The target is [Ribosomal protein bS18]-alanine N-acetyltransferase from Desulfobacterales.

Target sequence: MMDGWRVEAMTEESIDPVVAIETASFLNPWSKLCFLEELSFKDSHNFILKLENSIQAYQIVAYLCCRVLVDELHILKLAVHPEHRRKGIATGFLSHCLNTFGTQQIKTVILDVRSSNSAAIGLYQKLDFQIIGQRPNYYFDTGESAFLMRKIY

Starting minibinder: SLEEIVKELEEKGKKGELTEEERIEFSKKLMKRYKEVSDNPENFSEEEIEELKEVLEGHDKLKEYPVKDKKGKLVKQ

A model of the two together, with the target as the first chain:
Amino acid sequence: MMDGWRVEAMTEESIDPVVAIETASFLNPWSKLCFLEELSFKDSHNFILKLENSIQAYQIVAYLCCRVLVDELHILKLAVHPEHRRKGIATGFLSHCLNTFGTQQIKTVILDVRSSNSAAIGLYQKLDFQIIGQRPNYYFDTGESAFLMRKIY
Amino acid sequence: SLEEIVKELEEKGKKGELTEEERIEFSKKLMKRYKEVSDNPENFSEEEIEELKEVLEGHDKLKEYPVKDKKGKLVKQ
Repeated sequence: MMDGWRVEAMTEESIDPVVAIETASFLNPWSKLCFLEELSFKDSHNFILKLENSIQAYQIVAYLCCRVLVDELHILKLAVHPEHRRKGIATGFLSHCLNTFGTQQIKTVILDVRSSNSAAIGLYQKLDFQIIGQRPNYYFDTGESAFLMRKIY
Repeated sequence: SLEEIVKELEEKGKKGELTEEERIEFSKKLMKRYKEVSDNPENFSEEEIEELKEVLEGHDKLKEYPVKDKKGKLVKQ
């Protein structure tokens, strides 16, 4: 993990900054209620990444929401603050969070991603995810398909 | 069944008829089922677990639709 990084559990207190990143990152962002609901799910694992700035204060710059059911982890949300993108943060942060789970605990990781999101697809492929299917007309706003991606341990 | 309910709510969402109350109420039922399965997965068949995964997917898709608030106004979730 890089110097100055803090990875912590998402809490109610972190949701307002998370929603700000969410709104800046997605065409159809989750609301605060959606994040609060996710925090309430059994075996939901929600992480934030903080970076120390030049005045020794920490800023939330990324978050990950995922659920575990039996031995499968489903990535629900992964985003990086717009001003911190293209610095390897998403790859390093996701890798770190996934490594907190034991290999006997989790056997597969899955996610859905917009078929047009080449940057995210490339990121997941670098982490050994493969496209294993497609969900037609998955996104209501555009009618766009989702790729289903899976990593096997 | 939760599978039948989520399909019904998805159709309402497509028509602009899904209410916020219906979506939240469904989420509470799903959280309860999720906990039951997660706490004791050995009590459920592989088919039941796969059905829950599909219901979870449908629930997450419901968040993509606008919903009617208490005043009947369509709002984003």

Every structure and binding effect here is computed, and none is measured.

We begin with I24F/Y34M in the binder's second helix. I24 rests on the target's L33, while Y34 lies against its F41, K42, R67 and L69 and hydrogen-bonds to its backbone. Binding drops, per the model. F24 adds the target's E37, but M34 touches only D43, so lost anchoring may contribute.

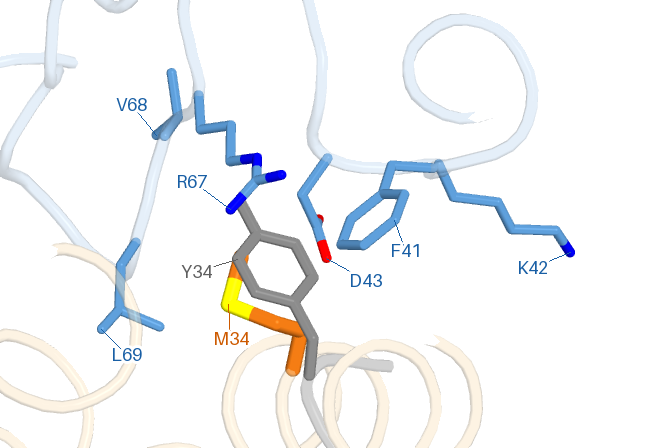
Y34M beside target F41, K42, R67 and L69, with the old side chain gray, the new one orange and the target's residues blue. Each close-up shows one of several predicted models, with close polar atoms joined by dashes; the discussion ignores those that don't recur across predictions.

Next comes S38P/P41K. S38, in the second helix, grazes the target's K42, D43, V68 and L69, and P41, in the following loop, grazes V70. This variant is predicted to bind far more weakly than the running best, still our starting design. P38 has no steady contact, and K41 only brushes the target's D43. Proline, lacking a backbone NH, may disturb the helix.

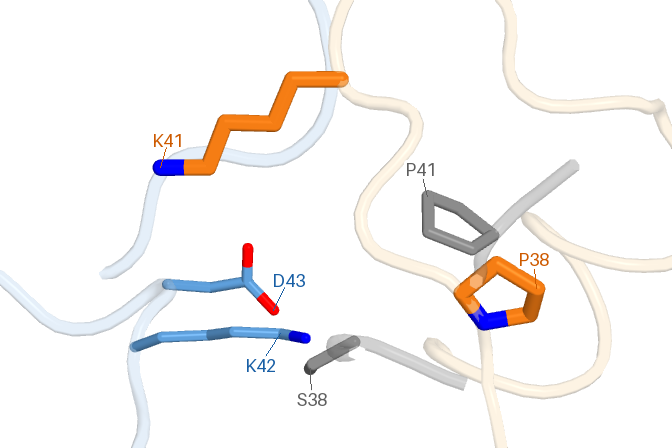
S38P/P41K near target K42 and D43, with the old binder laid onto the new pose.

I24Y/Y34V returns to the residues facing the target's L33 and its F41/L69 patch. Against the running best, predicted binding is about unchanged, and we keep neither mutation. Y24 meets the target's E37, and V34 meets D43 and L69. So tyrosine 34 is replaceable here, perhaps because valine retains some hydrophobic contact.

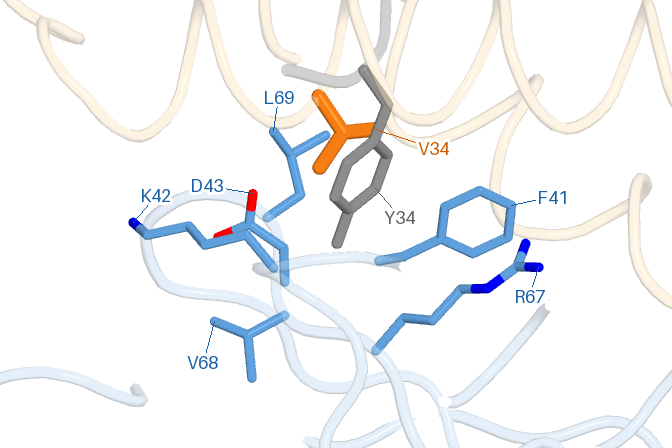
Y34V with target F41, D43, R67 and L69.

Now take K14R/K61F. K14, in the first helix, skims the target's F140, and K61, in the third, leans on Y138. The pair is computed to be unfavorable. R14 stays peripheral, while F61 reaches both Y138 and Y139 of the target. The contacts don't explain the decline.

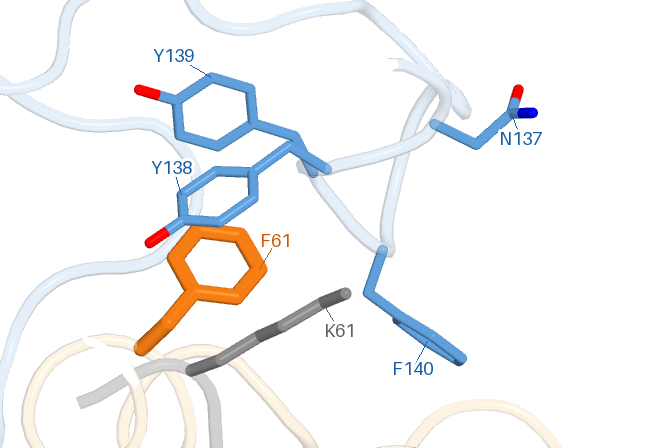
K61F beside target Y138, Y139 and F140.

In the third helix we try L56W/E57K. L56 lightly touches the target's F41, R67 and L69; E57 forms a salt bridge with R135, contacts Y138 and sits near the like-charged D112. In the model, these mutations disfavor binding. W56 lies against the target's R67, and K57 puts a positive charge beside R135. Repulsion or tryptophan's bulk could be responsible.

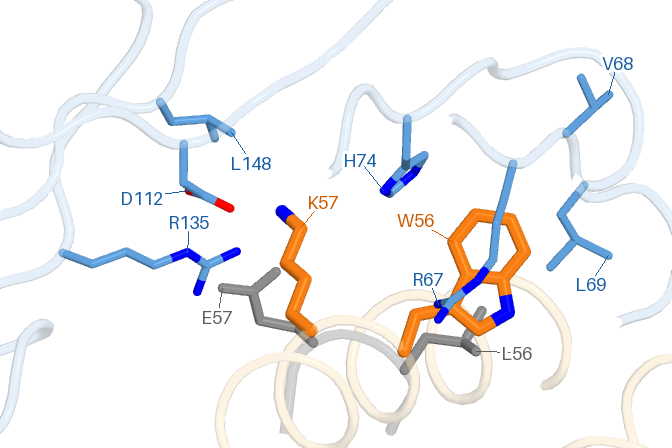
L56W/E57K with target R67, L69, D112 and R135.

I49M/D60E alters the same helix, where I49 contacts the target's V70 and D60 pairs with R67. The predicted verdict is a neutral change, so we leave it behind. Both contacts survive, plausibly because the chemistry is conserved, although E60 approaches the target's negative E38.

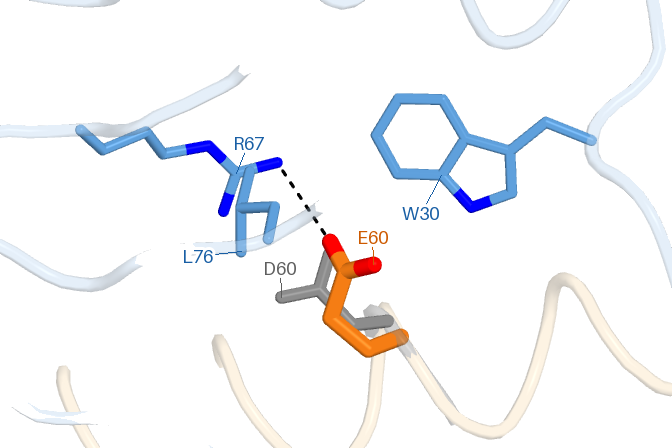
D60E with target W30, R67 and L76.

E20K/V37S changes two second-helix residues that just reach the target's L33 and L69, respectively. Modelled binding falls sharply. Neither new residue holds a steady contact, and the pose shifts. Light contacts may help seat the helix, but we cannot separate the two effects.

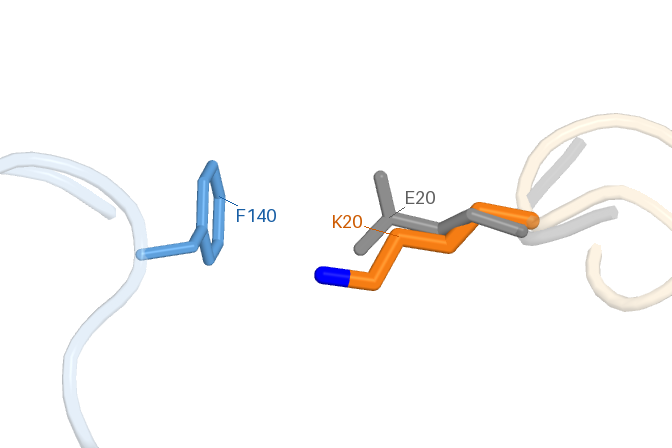
E20K and target F140, with the old binder laid onto the new pose.

With D60Y/K61Y, we replace the third-helix partners of the target's R67 and Y138. The variant comes out as a weaker predicted binder than the running best. Y60 reaches the target's W30, L76 and K77, and Y61 hydrogen-bonds to Y138. These gains may not repay the lost salt bridge.

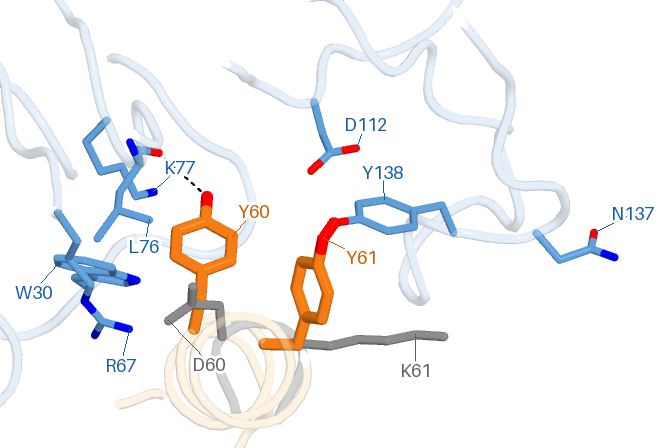
D60Y/K61Y among target W30, R67, L76, K77 and Y138.

The next round is K35R/K61V. K35, in the second helix, lies along the target's K42, and K61 along Y138. The prediction is a poorer binder. R35 only skims the target's K42 and D43, while V61 still meets Y138. All three replacements of K61 have accompanied declines, suggesting lysine suits this spot, though none was tested alone.

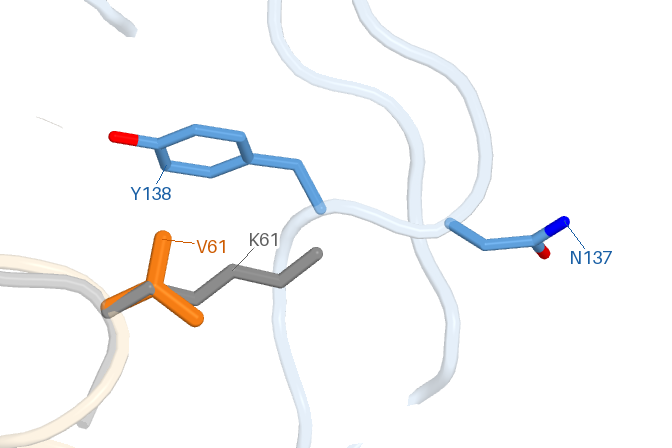
K61V beside target N137 and Y138.

Consider K53S/P66R. K53, in the third helix, touches the target's L69 and forms a salt bridge with E72; P66, in the tail, rests on F140. The pair is neutral in the model and is not kept. S53 loses the bridge and R66 has no steady partner, so those contacts look dispensable, or are offset by new ones nearby.

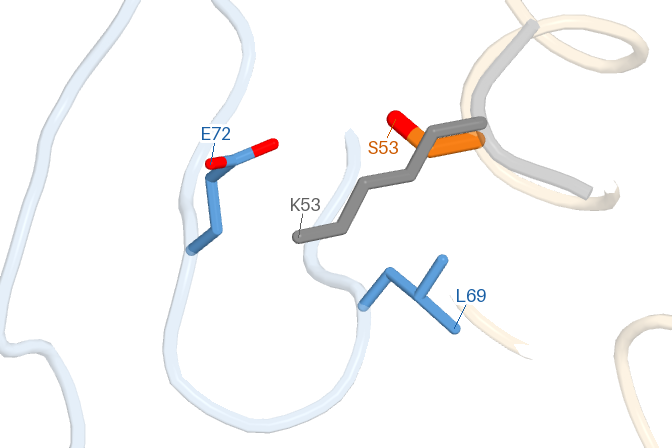
K53S with target L69 and E72.

We turn to M31I/E64K. M31, in the second helix, covers the target's E37, S40 and F41, and E64, in the third, hydrogen-bonds to N28. This has a neutral influence on computed binding, and the running best stands. I31 retains the target's S40 and F41, while K64 keeps its backbone bond to N28 and gains Y138 and Y139. Enough contact apparently remains.

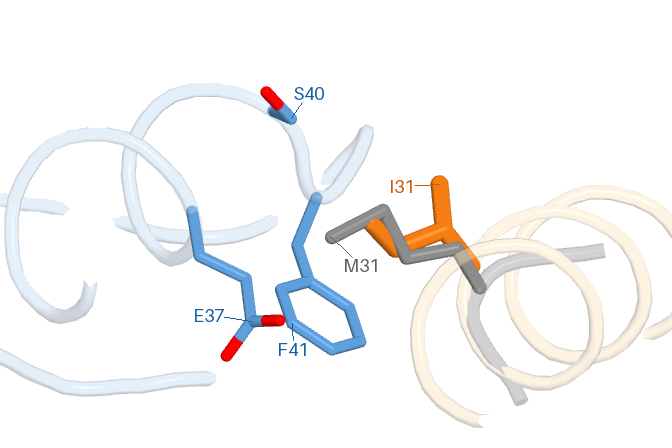
M31I against target E37, S40 and F41.

G13H/L56D changes a first-helix glycine just within reach of the target's F140, and the leucine near its F41, R67 and L69. In sum, a large predicted setback. H13 finds no steady partner, D56 forms a salt bridge with the target's R67, and the pose shifts. A charge may be costly in this partly hydrophobic spot, even when paired.

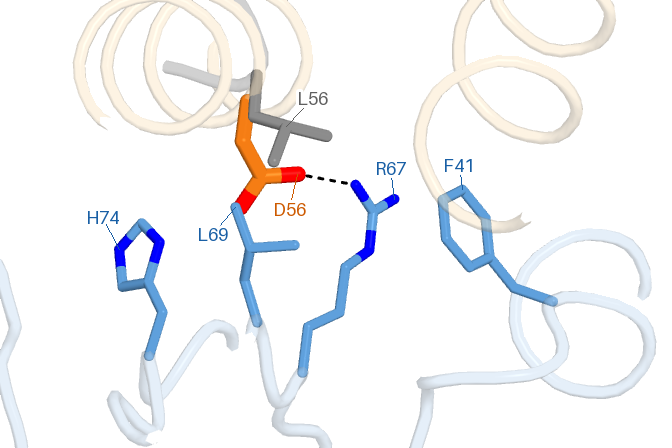
L56D with target F41, R67 and L69.

Then we try E20D/P41S, at the second-helix and loop residues that brush the target's L33 and V70. Predicted binding declines. Neither replacement holds a contact, and the binder's L30 and M31 lose some of theirs. The second helix may sit less well.

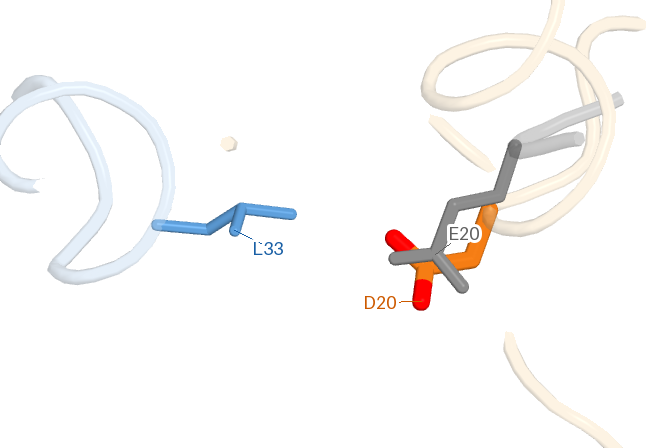
E20D near target L33.

M31P/D39E involves that helix's methionine over the target's E37, S40 and F41, and its aspartate paired with K42. The variant is modelled as equivalent to the running best and is not adopted. Both new residues make only faint contact. Why a helical proline is tolerated here, the contacts don't say.

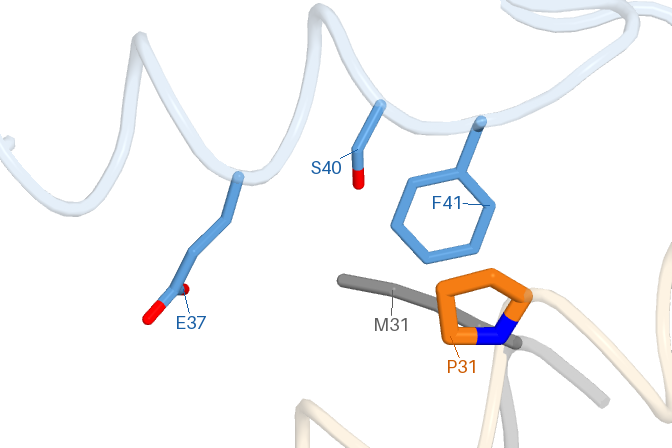
M31P beside target E37, S40 and F41.

Now S38N/Y65D: S38 sits at the edge of the target's D43 and V68, and Y65, in the tail, lies on F140. We get a poorer binder by prediction. N38 hydrogen-bonds to the target's D43 and the backbone of V68 and V70, while D65 stays against F140. Trading an aromatic ring for a charge there may outweigh the new bonds.

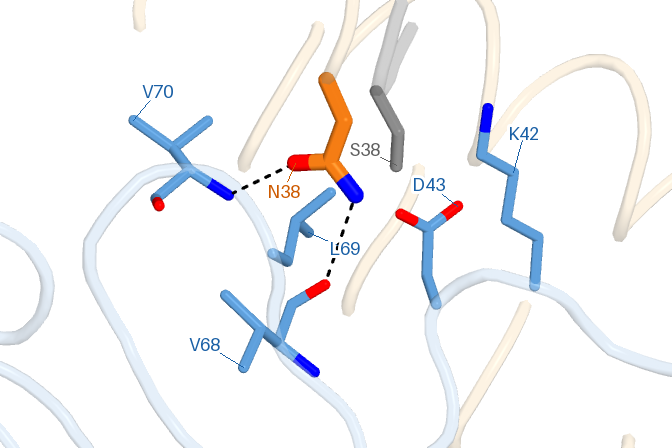
S38N with target D43, V68, L69 and V70.

K35N/E57D revisits the second-helix lysine along the target's K42 and the third-helix glutamate paired with R135. The combination is favorable for predicted binding and becomes the running best. N35 hydrogen-bonds to the backbone of the target's K42, while D57 gives up the salt bridge and stays near D112. Replacing a positive charge beside a lysine with a hydrogen bond could explain the gain, though neither mutation is isolated.

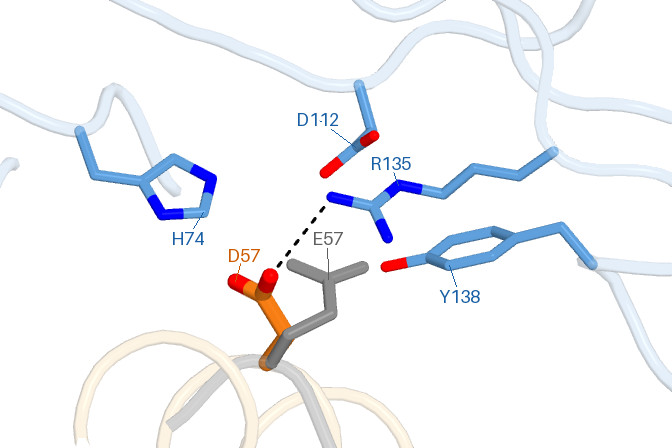
E57D among target H74, D112, R135 and Y138.

On that background comes L30V/K63R. L30, in the second helix, now only grazes the target's F41. K63, in the third, lies on the target's W30 and C34 and pairs with E38, near the like-charged R67. The model says these mutations favor binding, and both are carried forward. V30 remains marginal, while R63 keeps lysine's contacts and adds a salt bridge to the target's E37 and a hydrogen bond to the C34 backbone. Arginine's broad guanidinium group plausibly suits the two neighboring acids, though V30 may contribute.

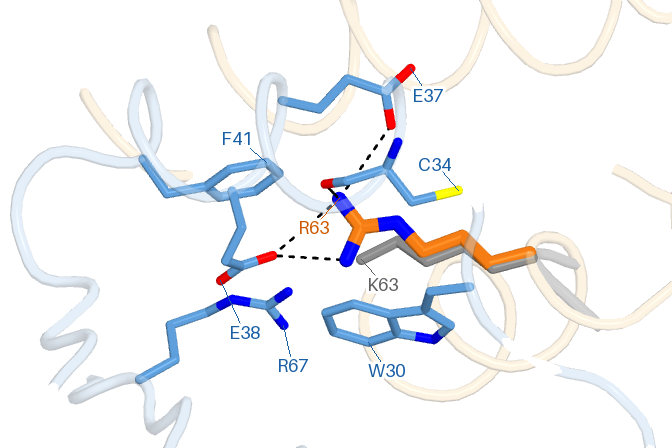
K63R with target W30, C34, E37, E38 and R67.

From there we try Y34G/L52E. Y34 now spans the target's F41, D43 and R67 through L69, with backbone hydrogen bonds, and L52, in the third helix, rests on L69. The result is a major predicted setback. G34 holds no contact, and E52 puts a charge against the target's L69. Both probably weaken the same hydrophobic patch, and glycine may also loosen the helix.

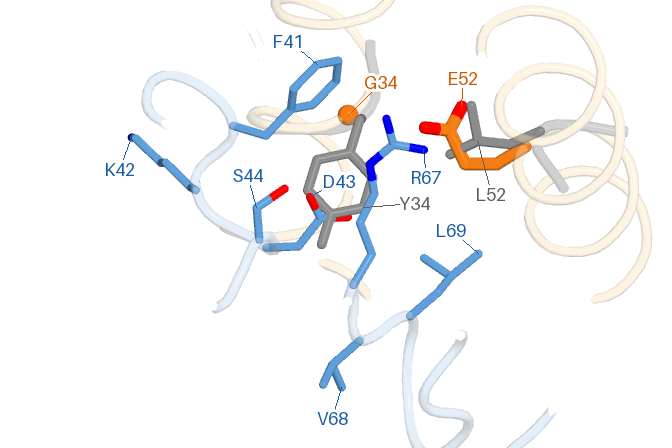
Y34G/L52E with target F41, D43, R67, V68 and L69.

The best design overall is therefore L30V/K35N/E57D/K63R, predicted to bind far better than the start, with a confidently modelled interface.

Its sequence: SLEEIVKELEEKGKKGELTEEERIEFSKKVMKRYNEVSDNPENFSEEEIEELKEVLDGHDKLREYPVKDKKGKLVKQ

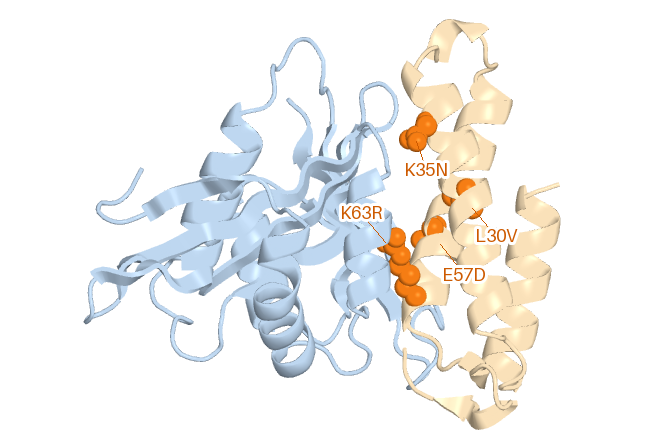
The final complex, with the target pale blue, the binder pale orange and side chains that differ from the start as orange spheres.

So what does this target want? With mutations always paired, these are inferences. The predictions favor hydrophobic cover for the target's F41, L69 and V70, supplied by the binder's second and third helices, notably Y34, I49 and L52. Around that, they favor arginine at binder position 63 facing the target's E37 and E38, an acid at 60 facing R67, and asparagine at 35 reaching the K42 backbone. They also favor keeping the binder's D57 and K61 near the target's Y138, and Y65 against F140. Binder positions 31, 53 and 64 look more forgiving.

The predictions argue against glycine at binder position 34, proline at 38, acids at 52, 56 or 65, and lysine at 57. Even lightly engaged positions such as 20 and 41 deserve caution, and added contacts alone do not reliably improve predicted binding.